The target is a gliding motility-associated C-terminal domain-containing protein from Mucilaginibacter.

Target sequence, possibly a single domain: FNNLYYPESLSEPSPYIALNEDGISVNRGLSPNGDGINDILMIKGITRYPDNKLMIMSRSGELVYEIKGYDNSNKVFDGHSNKTGAMQLPGTYFYSLDYSANGIAKHKTGFIVLKY

Starting nanobody, numbered sequentially along the chain: QVQLQESGGGLVQAGGSLRLSCAASAAISSFELVGWYRQAPGKERAAAAAADSDGGVFAADSVKGRFTISRDNAKNTVYLQMNSLKPEDTAVYYCAAELDVFTDEEYWGQGTQVTVSS

Every structure and every effect on binding described here is a computer prediction, not a measurement.

The first design makes two edits in CDR3, p.Glu98Asp and p.Asp104Tyr. Glu98 lies against the target's Arg28 and forms a salt bridge with it, while Asp104 only grazes the target's Lys44. Computed binding is essentially unchanged, so the starting design remains the incumbent. The shorter Asp98 keeps the salt bridge without the packing, and Tyr104 rests on target residues Ile17 and Asn27, hydrogen-bonding to the latter. The binder's Val101 loses its backbone hydrogen bond to the target's Gly29, so gains and losses may cancel.

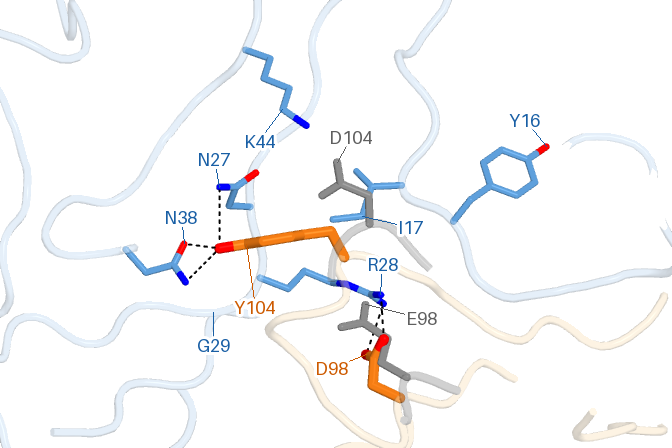
The edits p.Asp104Tyr and p.Glu98Asp near target residues Ile17, Asn27, Arg28 and Lys44, with old side chains in gray, new ones in orange and the target in blue. These views use one predicted model apiece and draw its polar contacts as dashes; the text follows the consensus of the predictions, so the two can differ.

Next, p.Glu98Thr is paired with p.Phe102Tyr. Glu98 is a partner of the target's Arg28, and Phe102 nestles among target loop residues Gly29, Leu30, Ser31, Asn38 and Lys115. This design comes out behind in the prediction, with no reliable binding pose. Threonine cannot form the salt bridge, and tyrosine's hydroxyl may fit poorly among the loops, but the two effects cannot be separated.

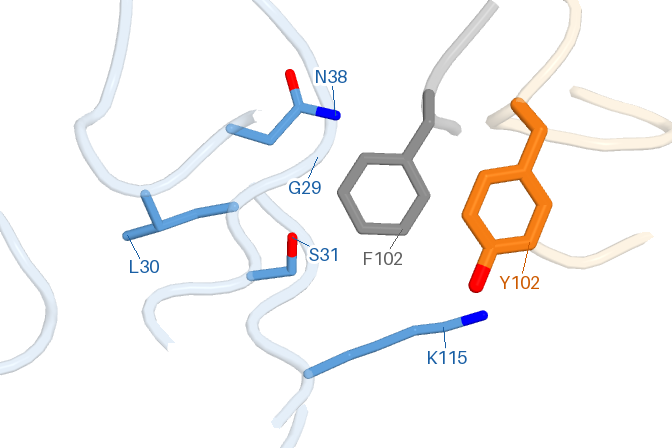
The edit p.Phe102Tyr, overlaid on the incumbent's pose, with target residues Gly29, Leu30, Ser31, Asn38 and Lys115.

The edits p.Leu33Gly and p.Phe58His alter CDR1 and CDR2. Leu33 touches the target's Val113, and Phe58 lies across its Arg59, Tyr93, Phe94 and Phe111. Together they are predicted to be severely damaging, and the complex cannot be modelled with confidence. Both reduce hydrophobic surface facing the target's strands, so either could be responsible.

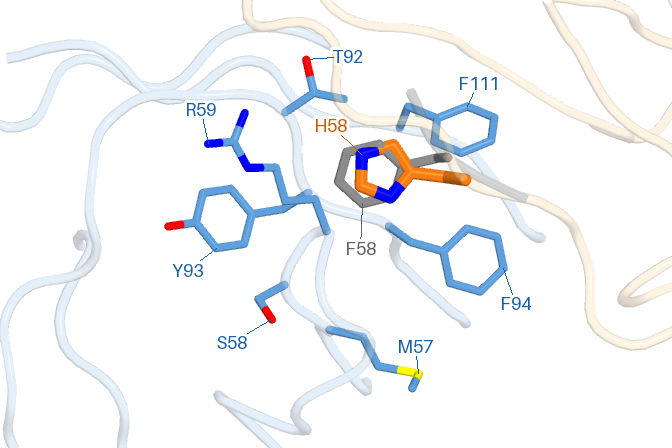
The edit p.Phe58His beside target residues Arg59, Tyr93, Phe94 and Phe111.

In CDR2, p.Ala50Met lengthens a small side chain that sits against the target's Phe111. Computed binding goes down, and no dependable pose emerges. There is probably room for a methyl group beside this ring, but too little for methionine.

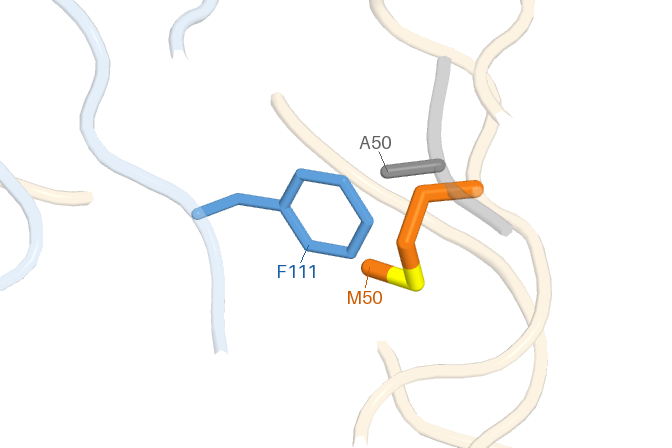
The edit p.Ala50Met next to the target's Phe111.

Another design combines p.Ala50Ile, at the same contact with Phe111, and p.Val57Ile, where the valine just brushes the target's Arg59. The pair is predicted to be harmful and leaves the binder's placement uncertain. Crowding at position 50 would fit the methionine result too, although Ile57 may contribute.

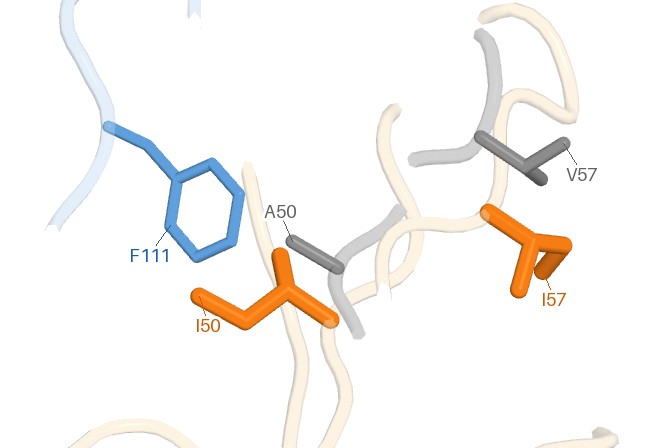
The edits p.Ala50Ile and p.Val57Ile, shown with the target's Phe111.

Two leucines enter with p.Gly56Leu and p.Tyr107Leu. Gly56 in CDR2 hardly reaches the target's Arg59, and Tyr107 in CDR3 has no consistent contact with the target. The design falls far behind in the prediction and lacks a trustworthy pose. Contacts do not explain this; either original residue might help maintain the shape of its loop.

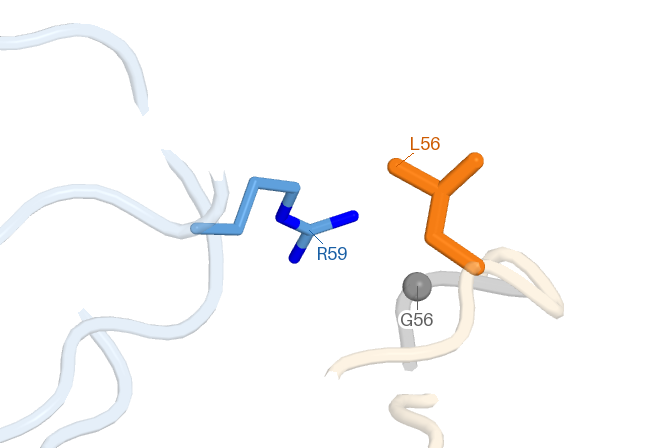
The edit p.Gly56Leu near the target's Arg59.

The single edit p.Phe58Val removes the ring that lies on target residues Arg59, Tyr93, Phe94 and Phe111. Computed binding goes up sharply, and this design becomes the incumbent. The binder shifts, with Val58 settling against Arg59, Thr92 and Phe111. Its Ala60 now meets the target's Phe94, and its Glu106 meets Tyr16. A compact hydrophobic side chain seems to let the surfaces seat better than the bulky ring did.

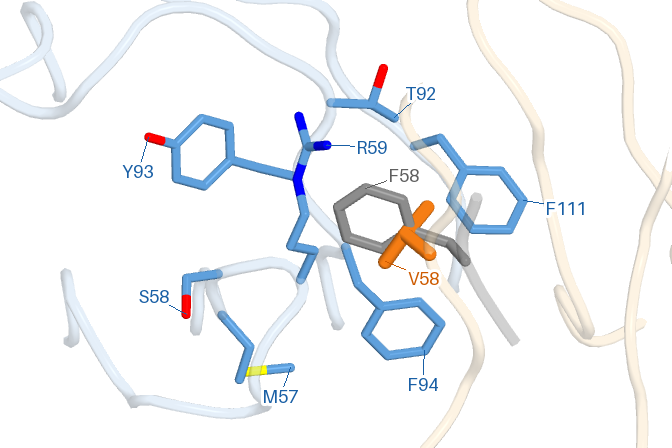
The edit p.Phe58Val among target residues Arg59, Thr92, Tyr93, Phe94 and Phe111.

With Val58 in place, p.Val57Thr changes its neighbor, which only skims the target's Arg59. The edit is predicted to be harmless but offers no gain, and it is not kept. Thr57 stays just as peripheral, although the binder's Glu106 loses touch with the target's Tyr16. Threonine's close resemblance to valine in shape may explain the tolerance.

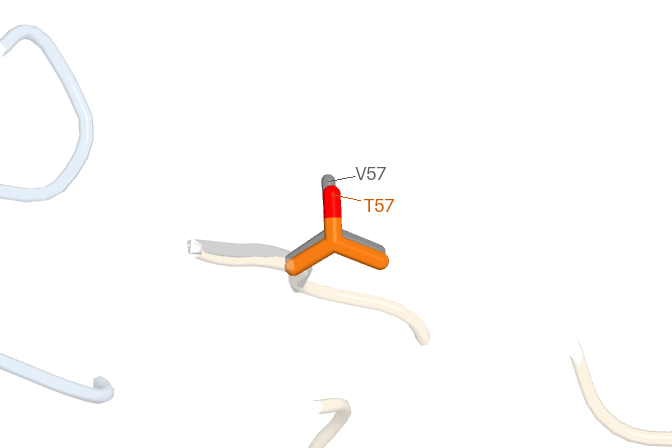
The edit p.Val57Thr, with no target residue near enough to draw.

In CDR3, p.Val101Asp replaces a residue that contacts the target's Arg28, Gly29 and Val113 and shares a backbone hydrogen bond with Gly29. Computed binding goes down steeply. Asp101 retains the hydrogen bond and the Val113 contact, and even gains a salt bridge to the target's Lys115, but it no longer packs against Arg28 and Gly29. The new ion pair apparently cannot pay for lost packing and for stripping water from a carboxylate.

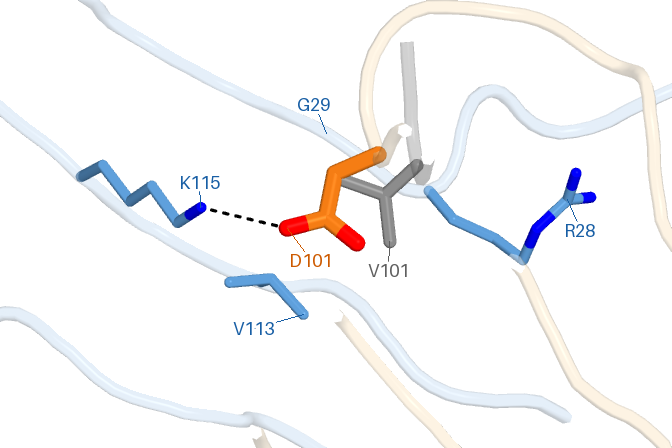
The edit p.Val101Asp with target residues Arg28, Gly29, Val113 and Lys115.

One position along, p.Phe102Val takes away the ring held among the target's Gly29, Leu30, Ser31, Asn38 and Lys115. It is predicted to be highly damaging. Val102 manages only a backbone hydrogen bond to Asn38, the pose moves, and the binder's Glu106 leaves the target's Tyr16. Valine is likely too short to fill this site.

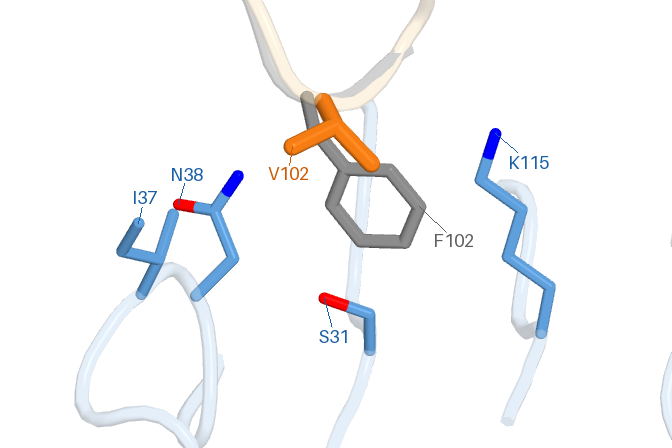
The edit p.Phe102Val near target residues Ser31, Asn38 and Lys115, with the old binder overlaid on the new pose.

The edit p.Phe102Thr puts a polar residue in place of that same loop-packing ring. This design comes out behind the incumbent in the prediction. Thr102 likewise offers just the backbone hydrogen bond to the target's Asn38. Two small residues of different polarity both lose the packing, which suggests that the ring's broad surface is what matters.

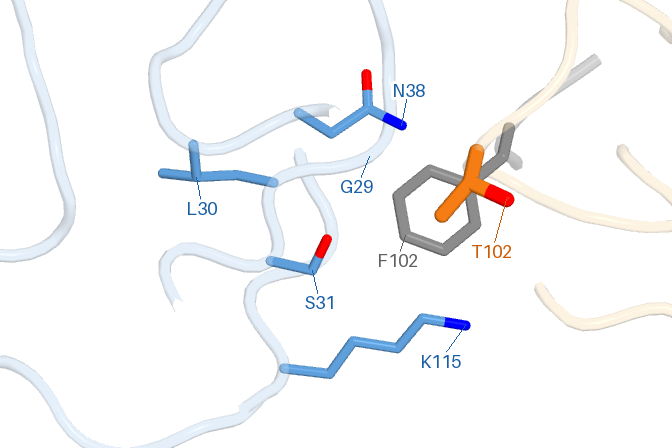
The edit p.Phe102Thr with target residues Gly29, Leu30, Ser31, Asn38 and Lys115.

In CDR1, p.Ile28Val accompanies p.Leu33Phe. The binder's Ile28 makes no lasting target contact, whereas Leu33 touches the target's Val113. The combination is predicted to be strongly advantageous, and both edits pass into the new incumbent. Val28 still has no steady partner, but Phe33 spans the target's Arg28, Phe111 and Val113. Elsewhere on the binder, Asp54 gains a salt bridge to Arg59, Val58 reaches Tyr93, and Asp52 moves its hydrogen bond to the backbone of Thr92. Binder residues Glu44 and Glu106 lose their packing on Lys106 and Tyr16, respectively. The ring's wider coverage is a plausible cause of the gain, though neither edit is tested alone.

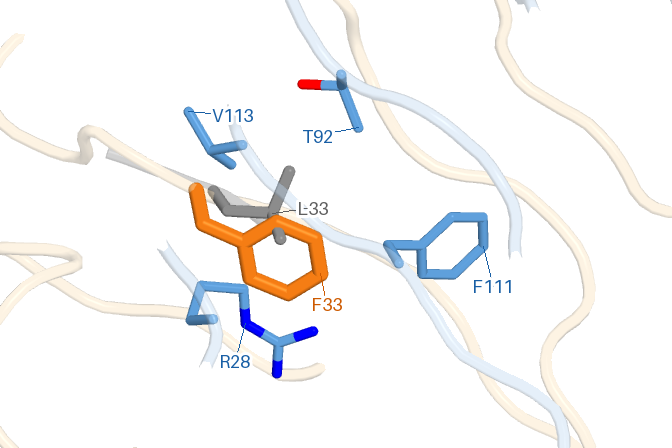
The edit p.Leu33Phe facing target residues Arg28, Thr92, Phe111 and Val113.

Then comes p.Val58Trp, at a valine now surrounded by the target's Arg59, Thr92, Tyr93, Phe94 and Phe111. Computed binding goes down by a wide margin, and no convincing pose is found. Given that valine also outperforms phenylalanine here, large rings probably keep the surfaces from closing.

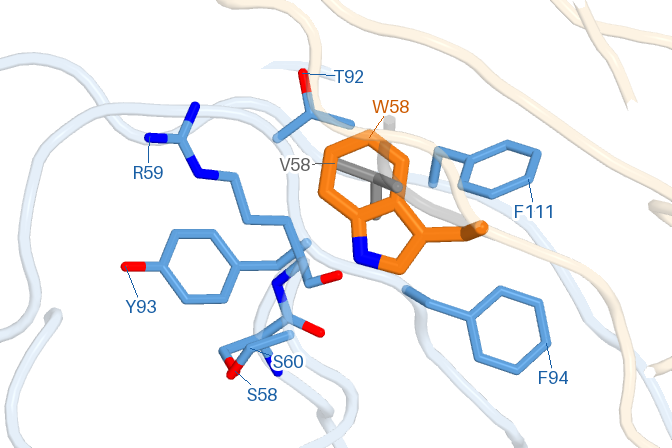
The edit p.Val58Trp among target residues Arg59, Thr92, Tyr93, Phe94 and Phe111.

The edits p.Phe33Pro and p.Val101Ile change two residues that both contact the target's Arg28 and Val113. Phe33 also covers Phe111, and Val101 hydrogen-bonds to Gly29. The pair is predicted to be very harmful, with the docking left unresolved. Proline removes the aromatic surface and constrains the backbone, while isoleucine may crowd its site; their shares of the loss are unknown.

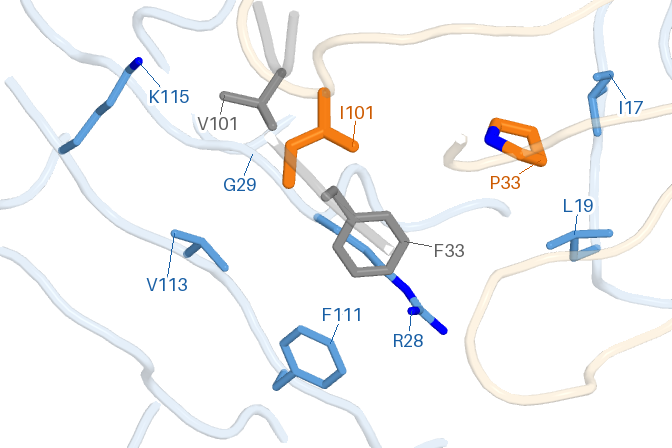
The edits p.Val101Ile and p.Phe33Pro near target residues Arg28, Gly29, Phe111 and Val113.

With p.Asp52Phe, an aromatic ring replaces a CDR2 residue that packs and forms a salt bridge with the target's Arg59 and hydrogen-bonds to the backbone of Thr92. The design comes out far behind in the prediction, without a credible pose. Phenylalanine's side chain can make neither polar interaction and may also be too bulky.

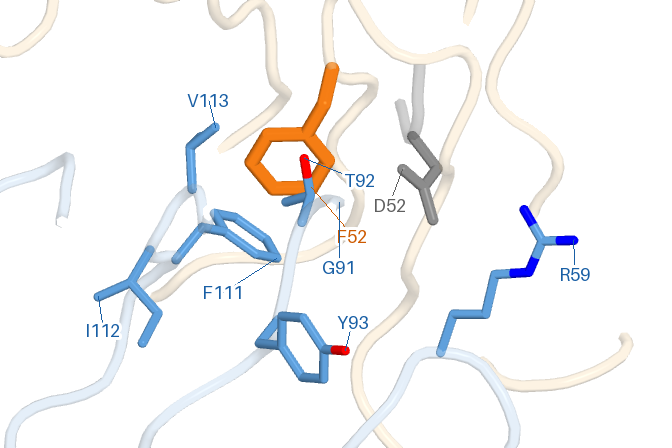
The edit p.Asp52Phe, overlaid on the incumbent's pose, near target residues Arg59, Gly91, Thr92 and Tyr93.

The edit p.Glu106Leu removes a CDR3 carboxylate that is paired with the target's Arg28. Computed binding goes down heavily. Leu106 still packs on the arginine, and the binder's Asp104 takes up a salt bridge with it, but the pose shifts. Arg28 loses both its packing with the binder's Phe33 and its hydrogen bond with the binder's Tyr37. Glu106 may therefore hold the arginine where other residues can engage it.

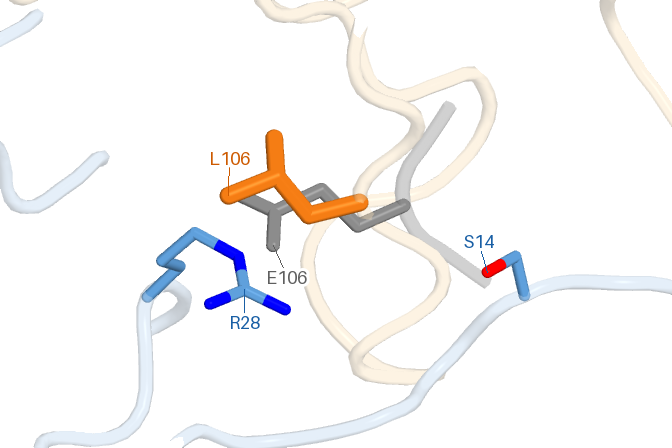
The edit p.Glu106Leu with target residues Ser14 and Arg28.

In p.Asp52Gln, a neutral amide replaces the acid that binds the target's Arg59 and the Thr92 backbone. The edit is predicted to be helpful, giving a new incumbent. In a shifted pose, Gln52 gives up the salt bridge but keeps the hydrogen bond and packs against both Arg59 and Thr92. Alongside the phenylalanine result, this suggests that hydrogen bonding and fit matter more here than charge, perhaps because the binder's Asp54 already pairs with Arg59.

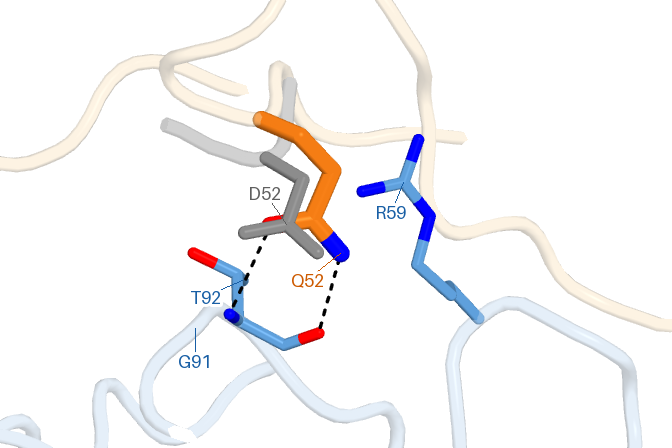
The edit p.Asp52Gln beside target residues Arg59, Gly91 and Thr92.

The edit p.Val57Gln alters the valine on the fringe of the target's Arg59. Computed binding goes down, and the incumbent stands. Gln57 is equally marginal to the interface, so contacts give no explanation. Since threonine is tolerated, a small, beta-branched residue may suit the binder's own structure here.

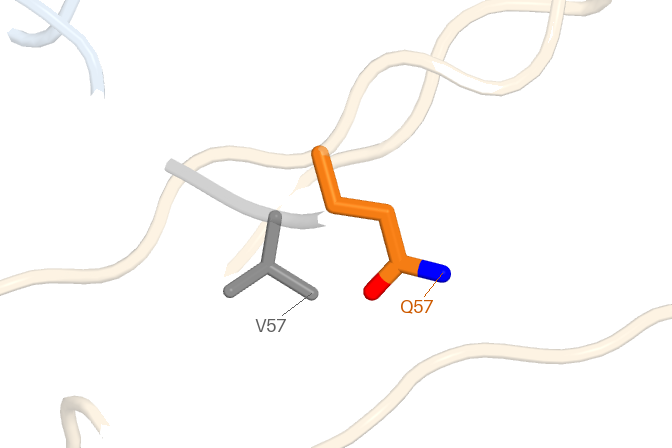
The edit p.Val57Gln, with no target residue within drawing range.

The best design overall carries p.Ile28Val, p.Leu33Phe, p.Asp52Gln and p.Phe58Val. It has a confidently modelled interface and comes out far ahead of the starting nanobody in the prediction.

Final sequence: QVQLQESGGGLVQAGGSLRLSCAASAAVSSFEFVGWYRQAPGKERAAAAAAQSDGGVVAADSVKGRFTISRDNAKNTVYLQMNSLKPEDTAVYYCAAELDVFTDEEYWGQGTQVTVSS

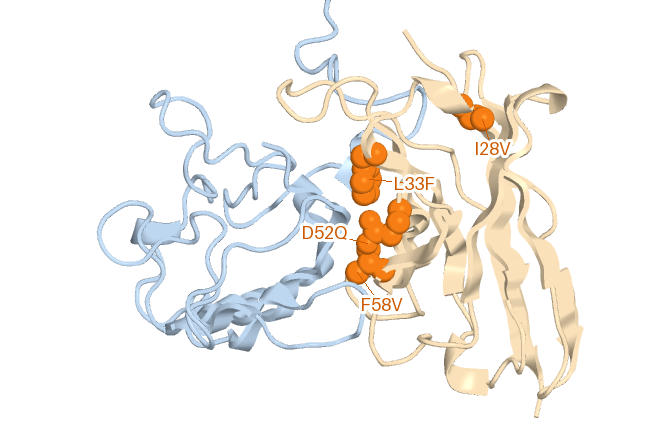
The whole final complex, with the target in pale blue, the binder in pale orange and side chains that differ from the start as orange spheres.

Against this target, the predictions favor hydrophobic side chains of well-matched size over the strand surface around Phe94, Phe111 and Val113. On the binder, that means a small alanine at 50, a compact valine at 58 and probably phenylalanine at 33, supported by framework residues Tyr37, Ala47 and Ala60. At the target's loop from Arg28 to Ser31, they favor the binder's nonpolar Val101 and aromatic Phe102.

Around this core, the modelled interface pairs binder acids with target bases: Glu98 and Glu106 with Arg28, Asp54 with Arg59, Glu32 with Lys115, and Asp104 with Lys44. Of these, Glu106 has the clearest individual support. Binder position 52 does best with glutamine, which packs while hydrogen-bonding to the target's Thr92 backbone.

The predictions disfavor extra bulk at binder position 50, large rings at 52 or 58, a negative charge at 101, a small residue at 102 and loss of the acid at 106. They also counsel care at peripheral positions such as 57, where an edit can lower computed binding with little visible change in contacts.